Side-chain replacements in a minibinder directed at ClpS

ClpS is a bacterial adapter protein that delivers substrates to the ATP-dependent Clp protease. The site considered here is a mostly helical surface with an adjoining loop, where nonpolar and aromatic side chains lie among charged ones.

The target sequence is: MSAQPWWRQYIGDVGEASRQSGDQVLERQEKKTKEPDQHQVVLLNDDYTTMEFVMDVLEHVFHKSPAEAYRIMLLVHTQGRGVCGVYTWEVAETKAAAVVAMAQQAGYPLRAVVEDV

The starting design, a helical minibinder of 88 residues, is: SRPLPPRARRDFLEYLYFFRKAVGYVRELRRAMAEEGPDEDLEREEEELLELLDVMAALVEDIAEEYGSEEAAAAARAMRRVIERLRQ

A model of the two together, with the target as the first chain:
Amino acid sequence: MSAQPWWRQYIGDVGEASRQSGDQVLERQEKKTKEPDQHQVVLLNDDYTTMEFVMDVLEHVFHKSPAEAYRIMLLVHTQGRGVCGVYTWEVAETKAAAVVAMAQQAGYPLRAVVEDV
Amino acid sequence: SRPLPPRARRDFLEYLYFFRKAVGYVRELRRAMAEEGPDEDLEREEEELLELLDVMAALVEDIAEEYGSEEAAAAARAMRRVIERLRQ
């Protein structure tokens, strides 16, 4: 009497995803800015913040597509840091503060830093 | 085989979890394009997700090799079969 490993139900039985597409959401298209002060926001890895929380941050604070969010999350996890985007100083500081606030509220030590490009 | 150390086991489980979710996203993109027609942005997103599936499978293979884990090796083989089916 053998039991399959619990993880097999997540891989071998991956079902078809069902989605209804009927809503159109117009995203505001922003013009490229000519800002001279370019700053990047960087997430730093730690041993306590889950990859799922990092994905939430990338989607909600940085508005990344799923593929782009997965790529940055894996970079943070495997390389210790990942660039989330490049912004003017004021926007970069606002986004970094939002990350820290989200992390503190969720009980994670996740850090975001602003660096000159 | 012996149990993975705690950090490696956490990584292994998270790679499996995100692999499954990413497969779901690829299927969603394909359904959207089947219903609404081809879209260059969605095609690019799909190819990027497929590449990341390969990365996640490779990370699990690395765990299997580093720790001699039969469980991780079996999981990696299953992941590679899923990728093969998706790319057909």
């Amino acid at each position: 009497m053998s039991a399959q490993p619990w993880w097999r139900q997540y891989i071998g039985d991956v079902g078809e995803a069902s989605r209804q597409s009927g809503d159109q959401v117009l995203e505001r298209q922003e013009k490229k800015t000519k800002e001279p002060d370019q700053h990047q926001v960087v997430l730093l890895n730690d041993d306590y913040t889950t990859m799922e929380f990092v994905m939430d941050v990338l989607e909600h604070v940085f508005h990344k597509s799923p593929a782009e969010a997965y790529r940055i999350m894996l970079l943070v996890h495997t390389q210790g840091r990942g660039v989330c985007g490049v912004y003017t100083w004021e926007v970069a500081e606002t986004k970094a503060a939002a990350v820290v606030a989200m992390a503190q509220q969720a009980g994670y030590p996740l850090r975001a830093v602003v660096e000159d490009v | 085989s012996r149990p993975l150390p705690p950090r490696a086991r956490r990584d292994f489980l998270e790679y499996l979890y995100f692999f499954r979710k990413a497969v779901g996203y690829v299927r969603e993109l394909r359904r959207a394009m089947a219903e609404e027609g081809p879209d260059e942005d969605l095609e690019r997103e799909e190819e990027e997700l497929l590449e990341l599936l390969d990365v996640m499978a490779a990370l699990v293979e690395d765990i299997a090799e580093e720790y001699g884990s039969e469980e991780a090796a079996a999981a990696a083989r299953a992941m590679r079969r899923v990728i093969e089916r998706l790319r057909q």

In the binder's first helix, Glu14 hydrogen-bonds to the backbone of target Met51, while Tyr15 and Phe18 rest against the same methionine. Arg7 forms a salt bridge with target Asp47, and Asp11 a hydrogen bond with target His77. The second helix runs past target Ala67, Arg71 and Thr78.

Each step makes one or two replacements in the incumbent, the best design so far. Every structure described, and every gain, loss or lack of change, is estimated by computation and not measured. Residues belong to the binder unless identified as the target's.

The first step combines Arg7→Lys with Ile83→Val, and the model says that the pair strengthens the interface. Lys7 keeps the salt bridge to target Asp47, and position 83, in the third helix, has no lasting target contact with either side chain. The pose shifts, but these contacts do not explain the gain. Both replacements are carried forward.

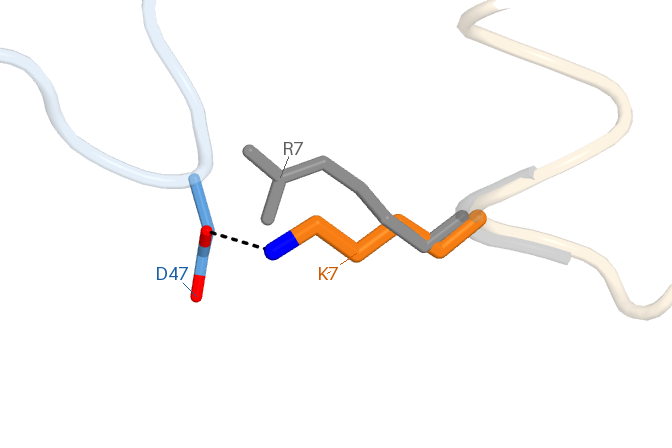
Arg7→Lys beside target Asp47, with the old binder laid onto the new pose, the old side chain gray, the new one orange and the target blue. Dashes in these pictures mark polar contacts in a single prediction; the description keeps to bonds found in a majority of the models.

The variant with Val23→Ile and Val83→Gln is predicted to associate far less readily than the incumbent. Neither position, in the first and third helices respectively, holds a steady target contact, yet the binder shifts, and Phe18 loses its backbone hydrogen bond and Met56 its packing with target Tyr70. Disturbed packing within the binder is one possible cause.

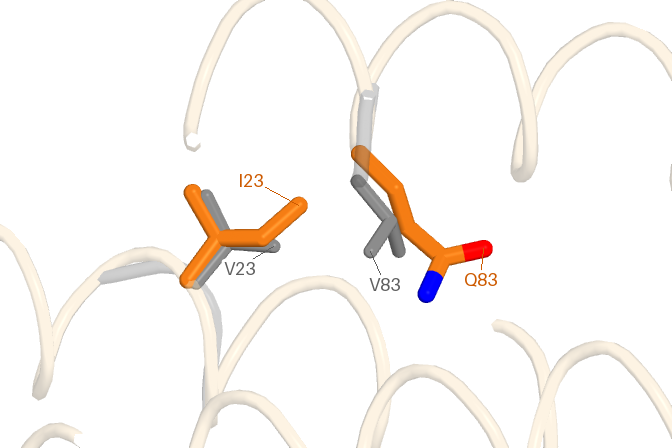
Val23→Ile and Val83→Gln, with the old binder laid onto the new pose and no target residue close enough to draw.

For Tyr15→Phe with Lys21→Phe, both in the first helix, the computed consequence is much worse binding. Phe15 lacks the hydroxyl but retains target Met51 and His77 and adds target Leu74, while position 21 only grazes target Tyr70 before and after. The backbone bond from Phe18 to that tyrosine disappears, although neither replacement can be blamed alone.

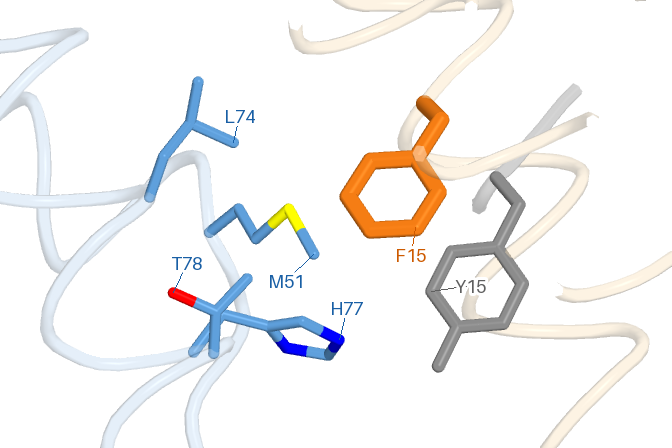
Tyr15→Phe among target Met51, Leu74, His77 and Thr78.

Arg20→Gly with Tyr25→Lys greatly weakens predicted binding. Arg20 lies against target Tyr10, whereas glycine merely brushes target Tyr10 and Val14; Lys25 preserves the contact with target Pro66. The first helix gains contacts with target Ile11 and Val14, but Phe18 and Met56 lose interactions with target Tyr70. Glycine may also destabilize this helix.

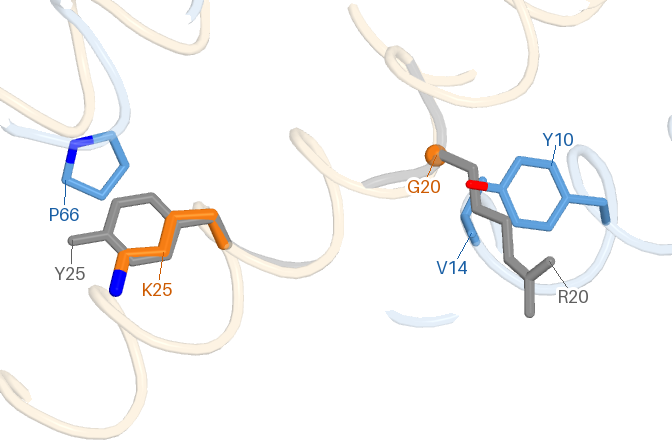
Tyr25→Lys and Arg20→Gly near target Tyr10, Val14 and Pro66, with the old binder superposed.

According to the model, Glu14→Met with Ala22→Met weakens the interface. Met14 still touches target Met51, but has no carboxylate to accept the backbone hydrogen bond. Further along the first helix, Met22 stays against target Tyr70 while losing the backbone bond that alanine makes there. The added nonpolar bulk apparently fails to compensate for these bonds.

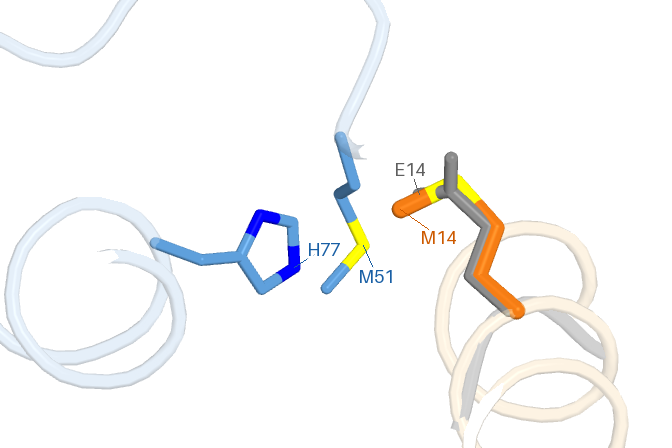
Glu14→Met beside target Met51 and His77, with the old binder superposed.

With Asp11→Lys and Leu59→Pro, the binder is expected to associate far less readily. In the incumbent, Asp11 hydrogen-bonds to target His77 and Leu59 rests on target Thr78. The variant cannot be placed reliably, so its contacts are unknown. Either the reversed charge or a proline interrupting the second helix could be responsible.

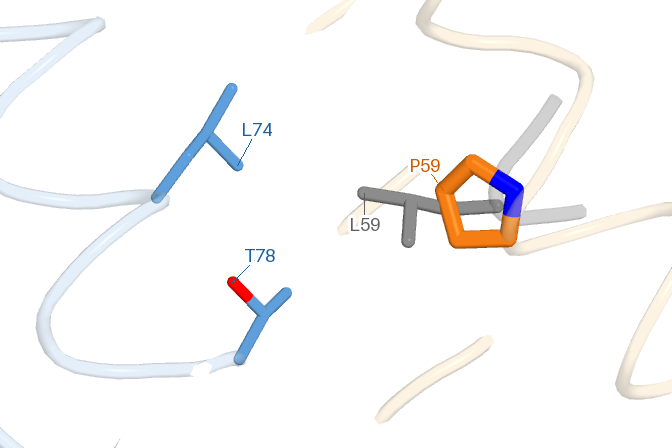
Leu59→Pro near target Leu74 and Thr78, with the variant laid onto the earlier design's pose.

The next step concerns Glu14→His and Val83→Thr, and predicted binding worsens sharply. Histidine remains against target Met51 without the backbone hydrogen bond, Thr83 makes no steady target contact, and the binder adopts a different pose. The missing bond may help to hold the first helix in register, though the more polar residue at 83 could also contribute.

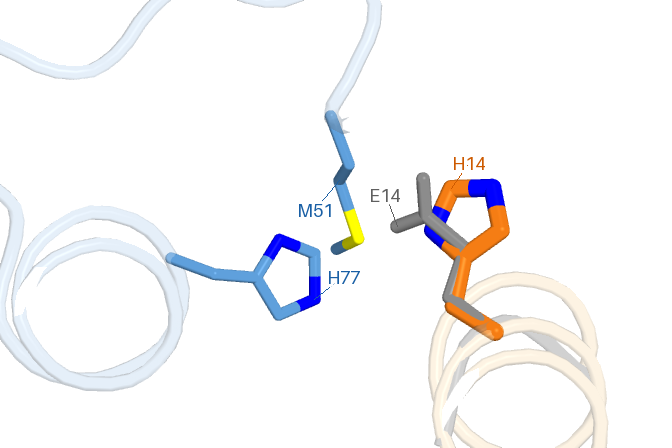
Glu14→His beside target Met51 and His77, with the old binder superposed.

Glu14→Ile with Arg20→Leu greatly reduces modelled binding. Ile14 leaves target Met51 for target His77, and Leu20 gives up the contact with target Tyr10. Tyr15 also loses target Met51, and Phe18 loses target Glu52 and Met55, which suggests that the first helix has slipped along the site.

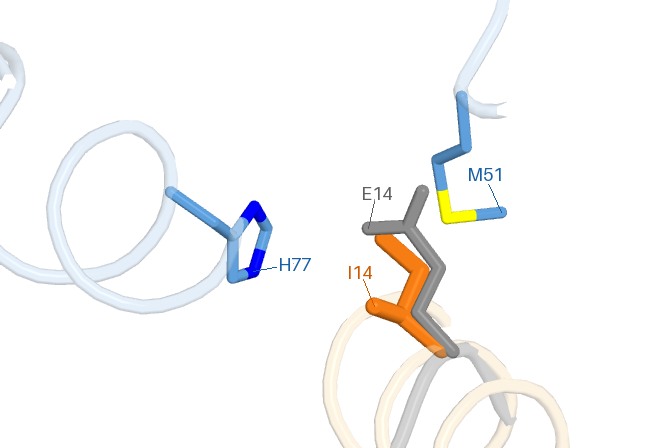
Glu14→Ile beside target Met51 and His77, with the old binder superposed.

The model finds that Glu14→Phe with Arg20→Val leaves a much weaker interface. The ring covers target Met51 and His77 but forms no backbone bond, and valine does not reach target Tyr10. Every replacement of Glu14 so far removes that bond and accompanies a loss, which points to a need for the carboxylate, although each comes with a second change.

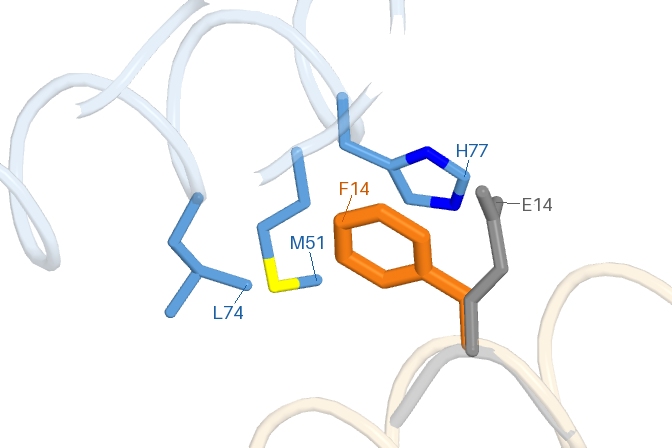
Glu14→Phe among target Met51, Leu74 and His77, with the old binder superposed.

A variant carrying Tyr17→Ile in the first helix and Glu71→Phe in the third is computed to associate much less readily. Tyr17 has only a glancing contact with target Glu52, as does Glu71 with target Trp7, and both vanish. Such marginal contacts do not account for so large a loss.

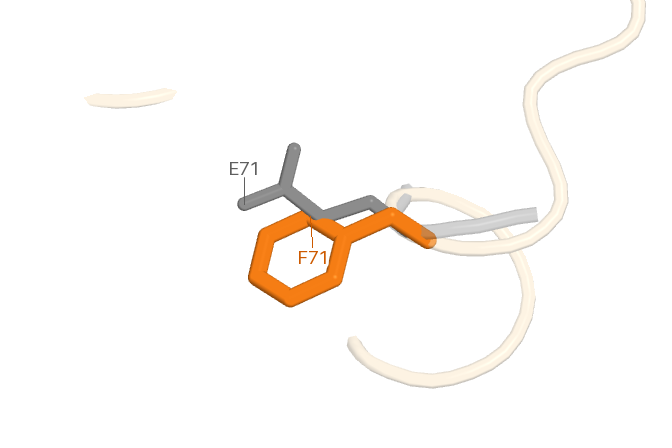
Glu71→Phe, with the old binder superposed and no target residue close enough to draw.

In the case of Glu48→Leu, in the second helix, predicted binding holds about level. Glutamate skims target Ala67 and Arg71, whereas leucine settles against target Ala67 and Glu68. The closer packing may be offset by placing a nonpolar group in charged surroundings. The incumbent keeps Glu48.

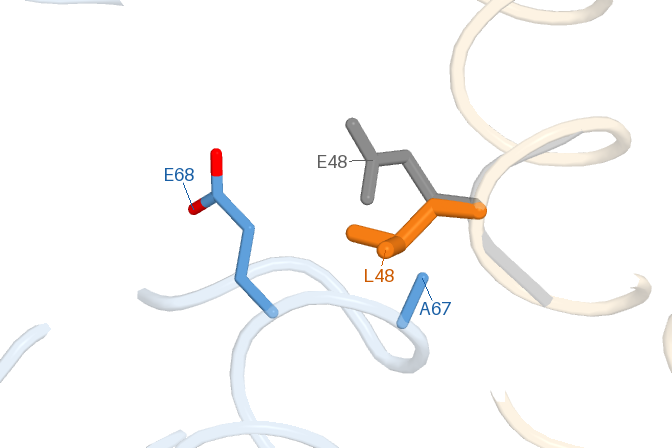
Glu48→Leu beside target Ala67 and Glu68, with the old binder superposed.

Ala32→Arg weakens predicted binding. This first-helix position has no steady target contact in either design, but the pose shifts and Phe18 loses its backbone bond to target Tyr70. The long, charged side chain presumably acts indirectly.

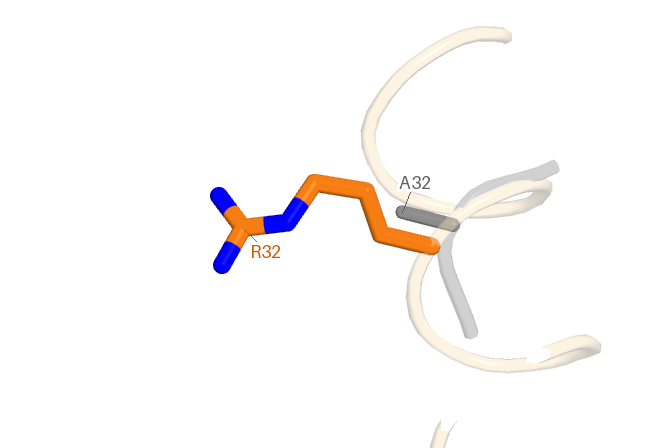
Ala32→Arg, with no target residue close enough to draw.

In the model, Val82→Ile weakens the interface severely. From the third helix, valine lightly touches target Ile11, Gly12 and Val14, while isoleucine has no lasting target contact. These contacts explain little, and the extra carbon may instead crowd the binder's own helices.

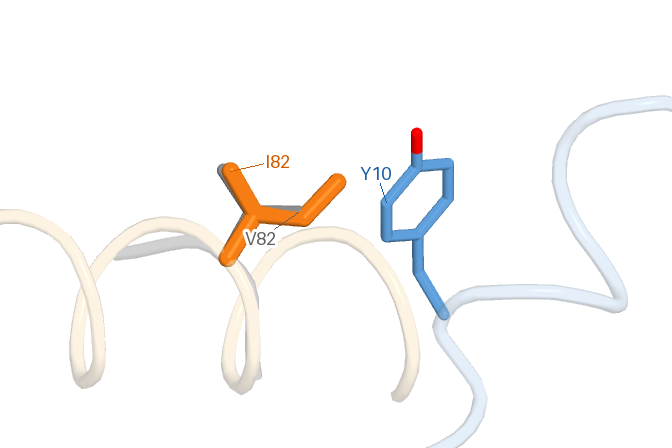
Val82→Ile near target Tyr10, with the old binder superposed.

The variant with Leu52→Ile and Asp62→Glu, both in the second helix, is predicted to associate more readily. Position 52 keeps target Ala67 and exchanges target Arg71 for target Tyr70, whose ring offers a broad surface to a branched hydrocarbon. Position 62 has no steady target contact before or after. In the shifted pose, Leu29 meets target Trp7, Leu42 meets target Ile11, and Glu36 forms a salt bridge with target Arg8. This wider interface plausibly contributes, and both replacements enter the incumbent.

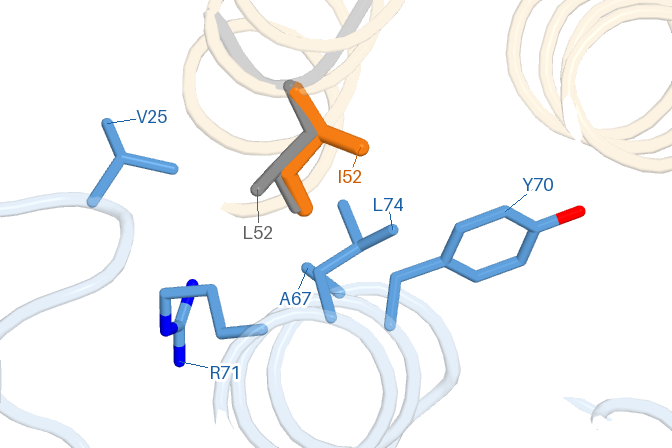
Leu52→Ile among target Val25, Ala67, Tyr70, Arg71 and Leu74, with the old binder superposed.

For the reversal Ile52→Leu, made with Glu62 in place, the computed result is worse binding. Leucine turns from target Tyr70 back to target Arg71. Because this step isolates position 52, it shows that isoleucine itself contributes, probably because branching close to the backbone suits packing against the tyrosine. Ile52 stays.

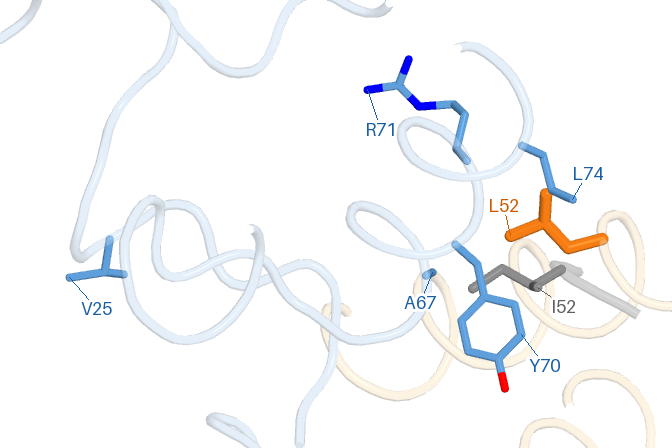
Ile52→Leu among target Val25, Ala67, Tyr70, Arg71 and Leu74.

Phe18→Leu improves predicted binding. Leucine gives up target Met55 and Met73 but retains target Met51, Glu52 and Tyr70, including the backbone bond to the tyrosine. Although Tyr15 loses target His77, Arg10 gains a hydrogen bond to the backbone of target Tyr48, Asp11 reaches target Met51, and Glu14 reaches target Thr50. The smaller side chain appears to let the first helix sit closer to the target's loop. Leu18 is carried forward.

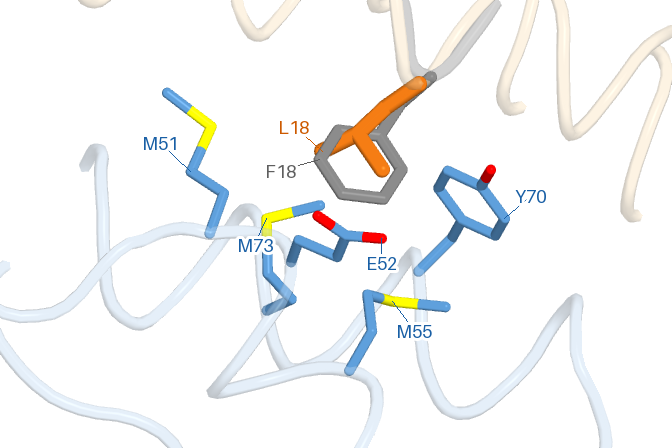
Phe18→Leu among target Met51, Glu52, Met55, Tyr70 and Met73.

The model indicates that Leu18→Tyr with Glu28→Gly greatly weakens the interface. The ring regains target Met55, but Asp11 parts from target Met51 and Glu14 from target Thr50, consistent with bulk at 18 holding the helix away. Further along that helix, glycine removes the hydrogen bond and packing of Glu28 with target Trp6, so either replacement may be at fault.

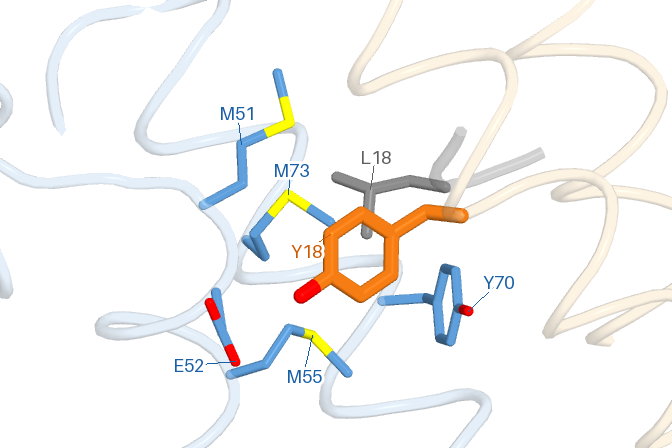
Leu18→Tyr among target Met51, Glu52, Met55, Tyr70 and Met73.

With Tyr15→Phe and Leu49→Val, the binder is expected to associate about as readily as the incumbent. Phe15 keeps target Met51 and adds target His77, while the shorter Val49, in the second helix, keeps target Ala67 but loses target Pro66. Lys21 gains a salt bridge to target Glu52 as Asp11 loses its bond to target His77. The changes seem to balance, and neither replacement is kept. The hydroxyl at 15 looks dispensable here, so the earlier loss with Phe15 may reflect Lys21→Phe or the different background.

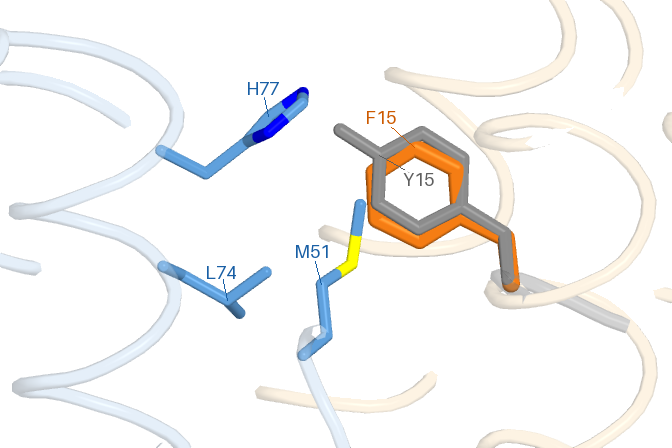
Tyr15→Phe among target Met51, Leu74 and His77, with the old binder superposed.

As for Lys7→Arg with Tyr25→Lys, predicted binding is essentially unchanged. Arginine turns a now marginal contact with target Asp47 into a salt bridge, whereas Lys25 abandons the ring's packing against target Trp6, Pro66 and Tyr70. Glu28 and Leu29 also lose interactions with target Trp6, while Lys21 pairs with target Glu52. The new salt bridges may offset the lost packing, and the incumbent stands.

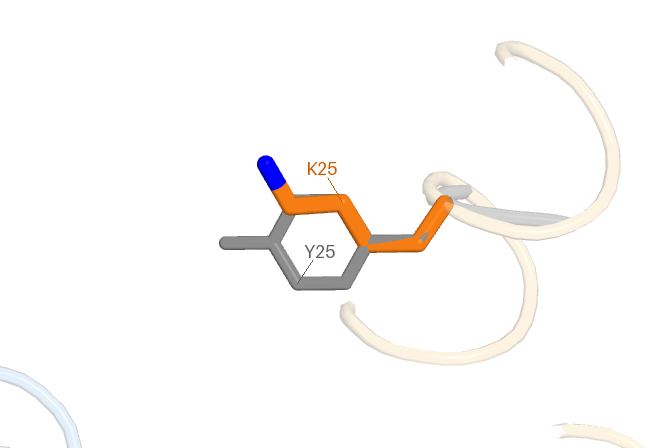
Tyr25→Lys, with the old binder superposed and no target residue close enough to draw.

The best design overall carries Arg7→Lys, Phe18→Leu, Leu52→Ile, Asp62→Glu and Ile83→Val. It is predicted to bind far better than the starting design, and its interface is modelled with confidence.

Its sequence is: SRPLPPKARRDFLEYLYLFRKAVGYVRELRRAMAEEGPDEDLEREEEELLEILDVMAALVEEIAEEYGSEEAAAAARAMRRVVERLRQ

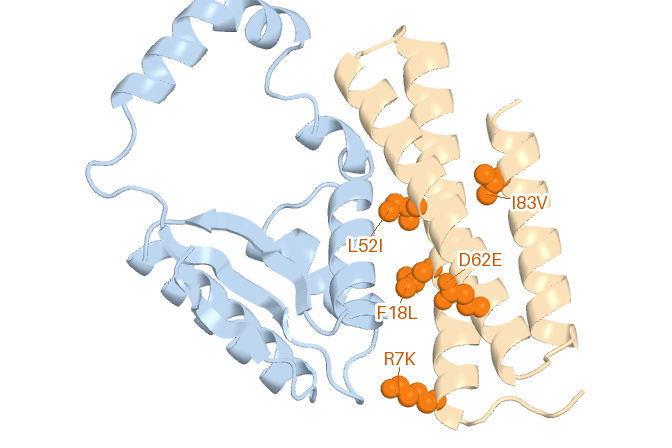
The whole final complex, with the target pale blue, the binder pale orange and the side chains that differ from the start as orange spheres.

The predictions favor a binder whose first helix presents polar groups to the target's exposed backbone. Arg10 bonds to the main chain of target Asp47, Tyr48 and Thr49, and Glu14 to that of target Met51 and Glu52, while Asp11 bonds to target His77. Beside this polar region, medium-sized aliphatic side chains are preferred around target Tyr70. Leucine over phenylalanine at 18 and isoleucine over leucine at 52 are the best-supported choices, since each is tested alone, and Ala22, Tyr25 and Met56 complete the packing around that ring.

At the margins, the favored design holds target Ser65 and Arg71 through Glu45 and Glu51, and rests Leu59 on target Thr78. It also covers target Trp6 and Trp7, largely with Tyr25, Glu28, Leu29, Ala32 and Leu42, and pairs Glu36 with target Arg8. Position 48 tolerates leucine, and positions 7, 15, 25 and 49 accept certain paired changes. The predictions disfavor an aromatic ring at 18, arginine at 32 and isoleucine at 82. On the less direct evidence of paired replacements, they also argue against removing the carboxylates at 11 and 14 or the arginine at 20, making position 83 polar, and introducing glycine or proline into the helices that carry the interface.